# Shaping a nanobody against an acyl carrier protein

The target, an acyl carrier protein from Flavobacteriaceae: MKEQLIAIVKEALELENENVSLTDHLSSYESWDSLGRLSLMALIDESFDIQLSDEEFNSFETIEDLHKALVAKKQ

The starting nanobody: DVQLVESGGGLVHPGGSLRLSCAASGRGPVILAMGWFRQAPGKDREFVAAITALDDDTYYADSVQGRFTISRDNDKNSVYLQMNSLKPEDTAVYYCAAGKRDRLSDSEEDYDYWGRGTQVTVSS

Here is the predicted structure of the unmutated complex.
Amino acid sequence: MKEQLIAIVKEALELENENVSLTDHLSSYESWDSLGRLSLMALIDESFDIQLSDEEFNSFETIEDLHKALVAKKQ
Amino acid sequence: DVQLVESGGGLVHPGGSLRLSCAASGRGPVILAMGWFRQAPGKDREFVAAITALDDDTYYADSVQGRFTISRDNDKNSVYLQMNSLKPEDTAVYYCAAGKRDRLSDSEEDYDYWGRGTQVTVSS
Repeated sequence: MKEQLIAIVKEALELENENVSLTDHLSSYESWDSLGRLSLMALIDESFDIQLSDEEFNSFETIEDLHKALVAKKQ
Repeated sequence: DVQLVESGGGLVHPGGSLRLSCAASGRGPVILAMGWFRQAPGKDREFVAAITALDDDTYYADSVQGRFTISRDNDKNSVYLQMNSLKPEDTAVYYCAAGKRDRLSDSEEDYDYWGRGTQVTVSS
């Protein structure tokens, strides 16, 4: 669960060679820009059939915030 | 590409227990669903159990509900099937399956990768 979501974020943001934790601030990544967010949105849609808005993405500070949002929308 | 390897099969007396394991390896997309199917001689392959990665949601075939427990290793792409109170009807080749979407499904077409199977035989 957490490891799988971390892996998806690493793929979308090109962080495969870095340590990534649920509590990292997303804005601390250079790849957290409009292209990175679009890439992550697409991968989330493909993986979970969930379409998050730009507003929702801009509200997330951490990967943990993203996880909570996905669980809430899956229901 | 993703490879699935099952283990833990064997011969057991009725009422006994076995624990199957399935390890996913290789390079490929993130695995978000895993499941078990089984095929008895002369029968179609049938769904046994599934689990999804986002919230560890599970689903079981009626014939195994309450006797089998599917679980995941959170640190690895591994899935397990604890089989208790085994019956001769449970004799089959058990296949591990994995999917790229976080979808709880009893349909073979929703799984993208398949193992070669492990034999489980329940007999006196």

The site is mostly helical, with hydrophobic target residues I8, F48, L70 and V71 alongside polar Q4, S47 and K74. The nanobody's CDR1 loop lies near I8, CDR2 reaches F48, L70 and V71, and CDR3 meets S47 and K74. Residues are numbered sequentially along each chain.

Every structure and binding outcome here comes from a computer model's assessment, not from measurement. Each round alters the parent, the best design so far.

## 1. V30F

What happens when CDR1's V30, which rests against target Q4, A7 and I8, becomes phenylalanine? Computed binding holds about level, so the parent stays. The ring reaches target A7, I8 and E11, but losses elsewhere, including binder D102's salt bridge to target K74, may offset any gain.

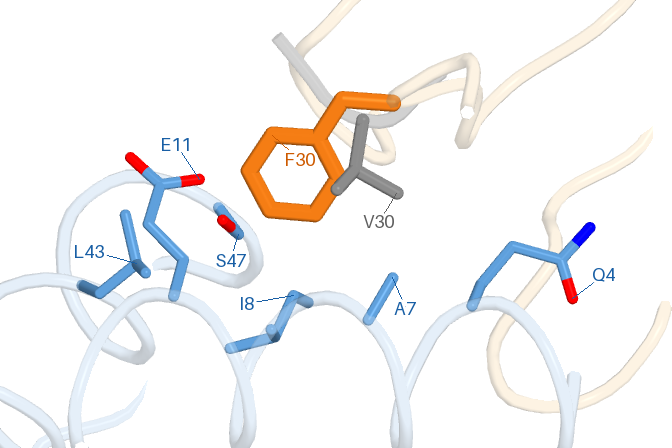
V30F beside target Q4, A7, I8 and E11, with the old side chain gray, the new one orange and target residues blue. Only one of the repeated predictions is pictured each time, with dashes for its possible hydrogen bonds; a bond that most other predictions lack is treated as absent in the text.

## 2. T52L, L54K and D102V

In CDR2, T52 hydrogen-bonds to target K74, and L54 nestles against target F48, L70, V71 and K74. CDR3's D102 touches F48, pairs with K74's charge and bonds to the backbone of target S47. How does replacing all three play out?

The variant is predicted to bind far worse, with no reliable bound structure. Putting a charge in a greasy patch and removing a salt bridge are both plausible causes.

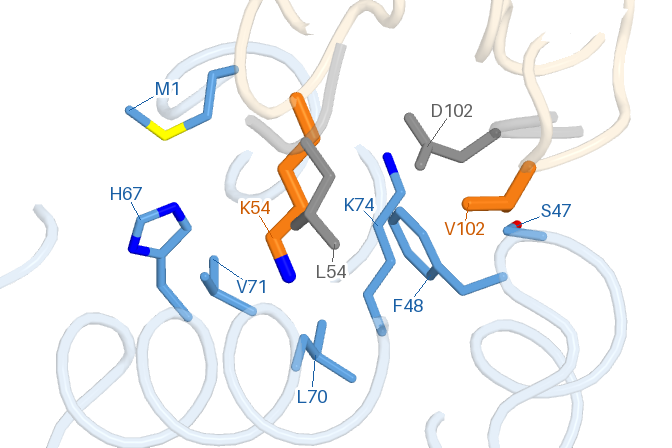
L54K and D102V laid onto the parent's pose, near target F48, L70, V71 and K74.

## 3. V30H, A53W and D102V

What if D102V instead accompanies changes to V30, beside target I8, and CDR2's A53, which touches target Q4? The calculation strongly disfavors the trio and cannot place the nanobody with confidence. Losing the aspartate is again a suspect, though its effect is not isolated.

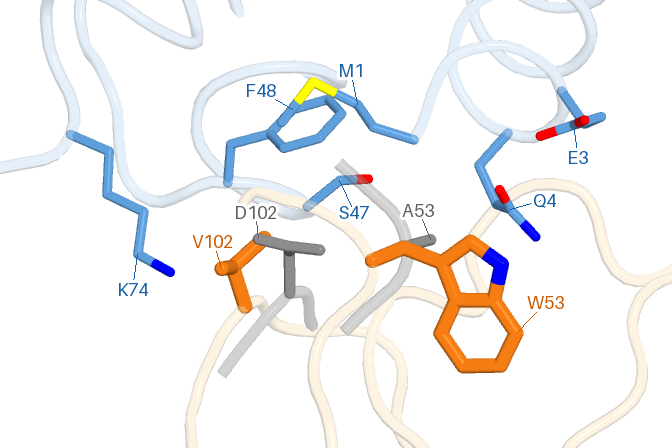
D102V and A53W with target Q4, S47, F48 and K74.

## 4. V30F, D55L and R103L

CDR2's D55 forms a salt bridge with target K74, while CDR3's R103 has no lasting target contact. What comes of making both leucine, together with V30F? Computed binding goes up, and this becomes the parent.

F30 meets target A7, I8 and E11, and L55 lies against target V71, K74 and Q75. Backbone hydrogen bonds appear from binder N74 to target M1 and from binder D102 to target K74, while binder T52 and R72 lose their hydrogen bonds. L55 may usefully extend the hydrophobic contact, but no single change can take the credit.

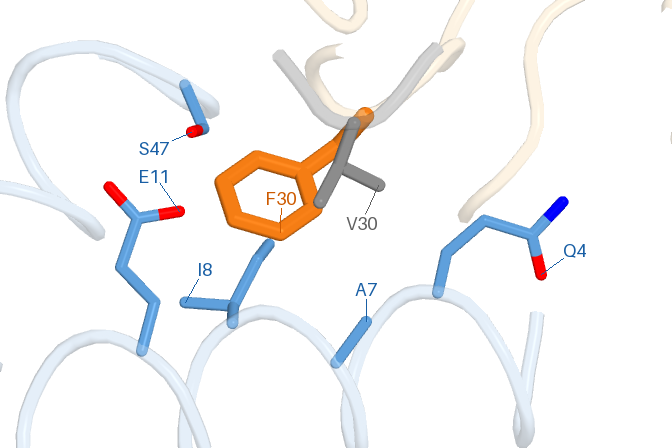
V30F with target Q4, A7, I8 and E11.

## 5. D102H

How does histidine compare with binder D102, which engages target S47, F48 and K74? It is far inferior by the score, and its placement is uncertain. Histidine is bulkier and lacks the negative charge that probably anchors this loop to K74.

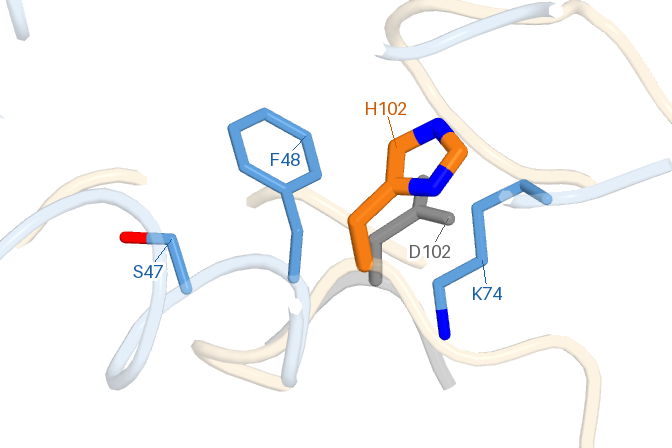
D102H with target S47, F48 and K74.

## 6. R101K

CDR3's R101 only grazes target E46 and S47. What does lysine do there? The change is predicted to be harmless but no help, and is not kept. Lysine preserves both the charge and the glancing contact, which may explain the tie.

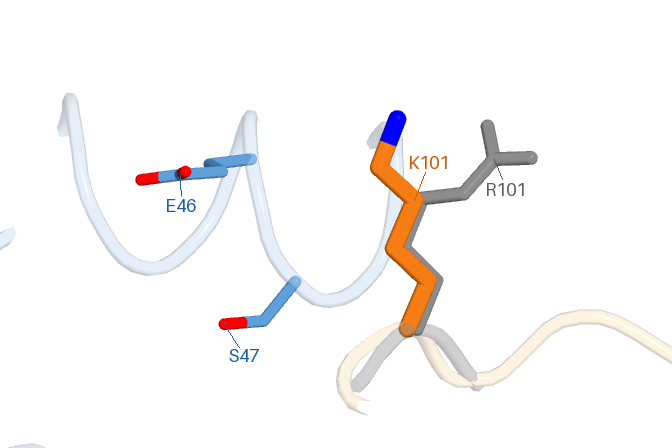
R101K beside target E46 and S47.

## 7. A53W

Binder A53 now just brushes target M1. What difference does tryptophan make? Computed binding is essentially unchanged, so alanine stays. W53 settles against target Q4, but binder N74 loses its backbone bond to M1, perhaps cancelling the benefit.

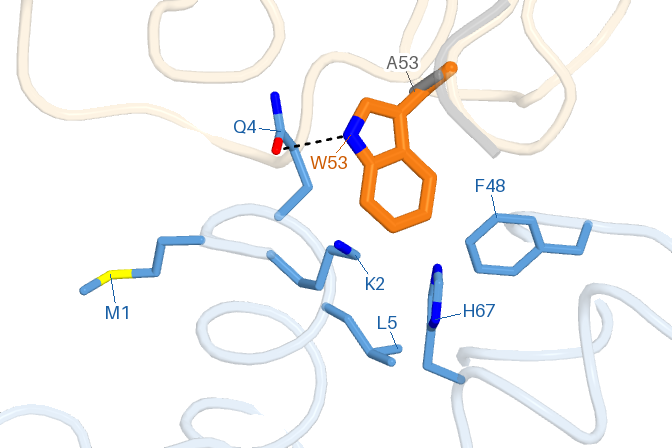
A53W near target M1, Q4 and F48.

## 8. F30I, L55W and K100S

Binder F30 contacts target A7, I8 and E11, binder L55 contacts target V71, K74 and Q75, and CDR3's K100 skims target S47. What follows when all three change? Computed binding drops sharply. With no dependable structure, contacts cannot tell us which change is responsible.

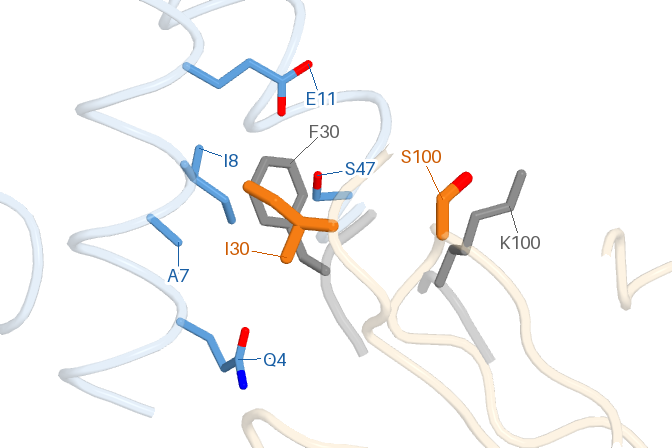
F30I and K100S with target A7, I8, E11 and S47.

## 9. L54Y

Binder L54 sits among target M1, F48, L70, V71 and K74. How does tyrosine fare there? It is predicted to be very harmful, leaving the binding arrangement unresolved. A rigid ring with a polar tip probably fits this hydrophobic hollow poorly.

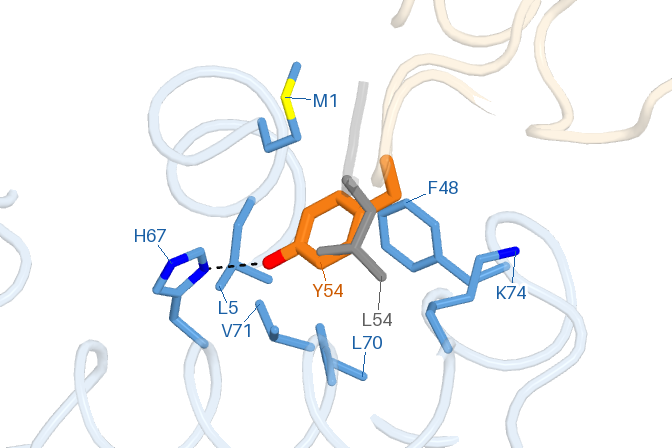
L54Y among target M1, F48, L70, V71 and K74.

## 10. L32F

What about phenylalanine for CDR1's L32, which leans on target Q4, S47 and F48? This variant is predicted to bind much worse, and no convincing complex emerges. Both side chains are hydrophobic, so size or shape is the likely problem.

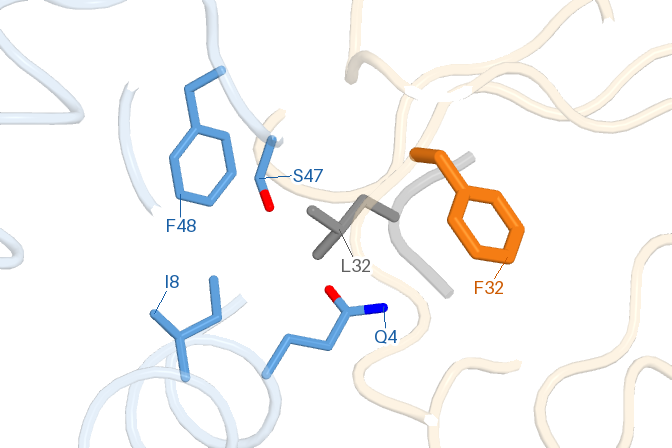
L32F with target Q4, I8, S47 and F48.

## 11. F30L, L54P and K100P

What is the effect of leucine at binder F30, next to target I8, plus prolines at binder L54, against target F48, and binder K100, near target S47? The set is heavily disfavored by the calculation, with no trustworthy pose. Proline may distort either loop, and it also removes L54's branched side chain.

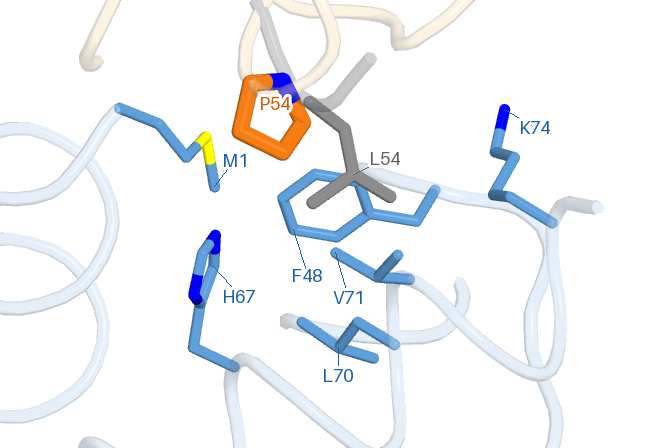
L54P laid onto the parent's pose, near target F48, L70 and V71.

## 12. A53F

The parent is still the round 4 design, whose A53 hardly reaches target M1. What does phenylalanine do here? It is superior by the score and is carried forward.

F53 rests on target Q4, and binder L32 picks up target M1. Unlike tryptophan, the smaller ring reaches Q4 without costing binder N74 its backbone bond, which may explain the difference.

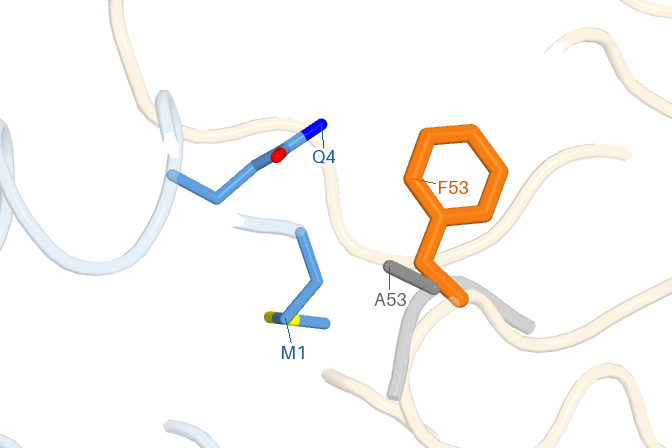
A53F beside target M1 and Q4.

## 13. F30I, L54K and D102S

Binder F30 now touches target Q4, A7, I8 and L43, while binder L54 and D102 both meet target F48 and K74. How does changing them together turn out? Computed binding falls steeply, and no clear pose remains. A charge in L54's hollow and the missing salt bridge could each contribute.

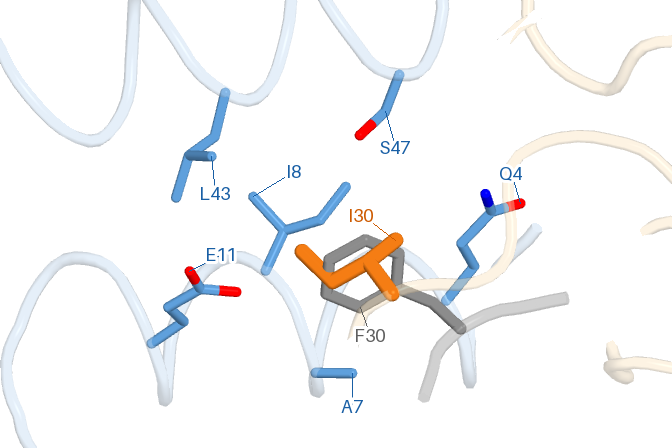
F30I with target Q4, A7, I8 and L43.

## 14. D102Y

What happens with tyrosine in place of binder D102, the partner of target S47, F48 and K74? It is predicted to bind far worse, without a reliable placement. As with histidine, a ring apparently cannot stand in for a compact, negatively charged side chain.

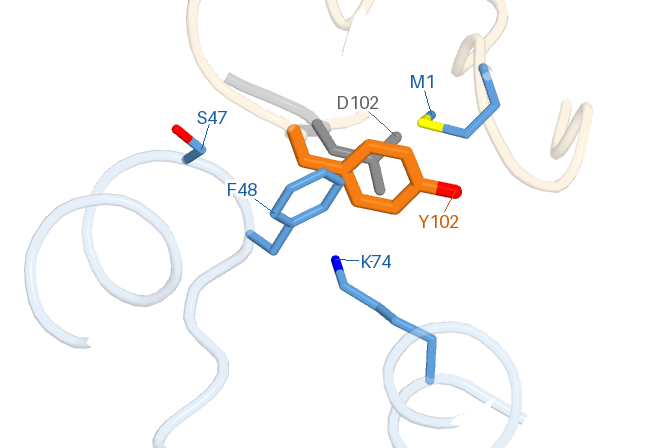
D102Y laid onto the parent's pose, near target S47, F48 and K74.

## 15. L54M

How does methionine, flexible and hydrophobic, compare with binder L54 against target M1, F48, L70, V71 and K74? The calculation strongly disfavors it. M54 keeps those neighbors except V71, and binder L32 loses target M1. Leucine's branched shape may matter, though such modest shifts do not fully explain so large a drop.

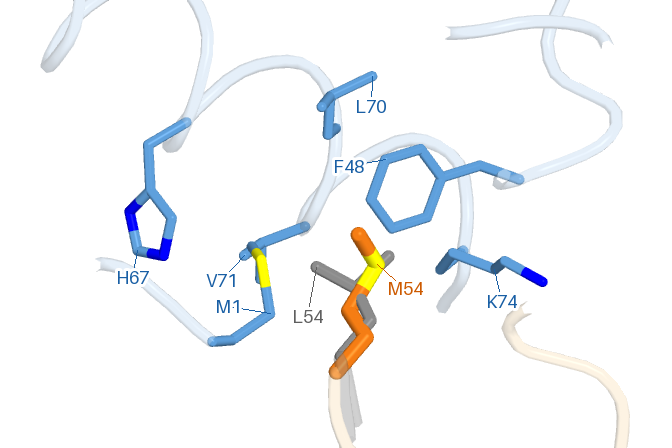
L54M among target M1, F48, L70, V71 and K74.

## 16. P29F

CDR1's P29 makes no consistent contact with the target. What does phenylalanine do in its place? The change is predicted to be helpful and is kept.

F29 only brushes target A7. Binder L32 regains target I8, while binder F30 lets go of target A7 and L43. The benefit may come from the loop resettling without proline more than from the new ring's own contact.

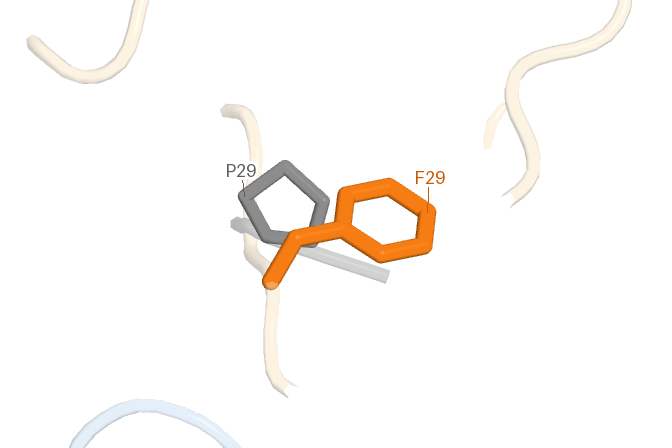
P29F, with no target residue close enough to be drawn.

## What this target wants

The best design comes from round 16. It carries P29F, V30F, A53F, D55L and R103L, has a confidently modelled interface, and is predicted to bind far better than the start.

Its sequence: DVQLVESGGGLVHPGGSLRLSCAASGRGFFILAMGWFRQAPGKDREFVAAITFLLDDTYYADSVQGRFTISRDNDKNSVYLQMNSLKPEDTAVYYCAAGKRDLLSDSEEDYDYWGRGTQVTVSS

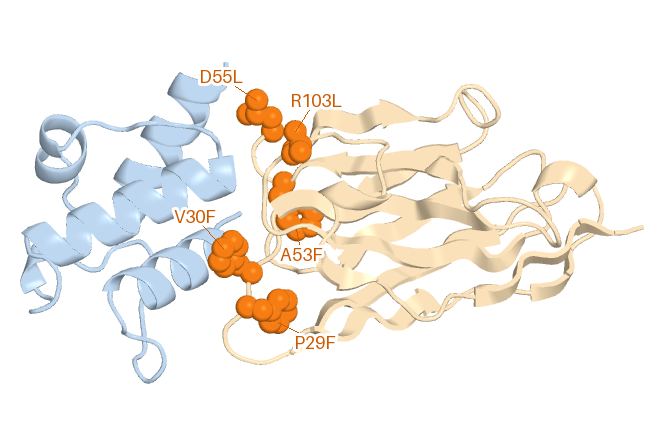
The final complex, with the target pale blue, the binder pale orange and side chains that differ from the start as orange spheres.

The predictions favor a core of binder L32, L54 and D102 gathered around target F48. Leucine suits position 32 better than phenylalanine, and position 54 better than tyrosine or methionine. At 102 they favor aspartate, which pairs with target K74 while its backbone bonds to target S47.

Around that core, the favored design is largely hydrophobic: binder F30 on target I8, F53 on target Q4 and L55 on target K74, with F29 at the edge. Framework N77 adds a hydrogen bond to target Q4. F53 and F29 each improve computed binding as single changes, whereas F30, L55 and L103 do so only as a group.

The calculations argue against added bulk at binder position 32, against replacing L54 even with a similar side chain, and against giving up D102's charge. They favor keeping that core intact and seeking gains at its rim.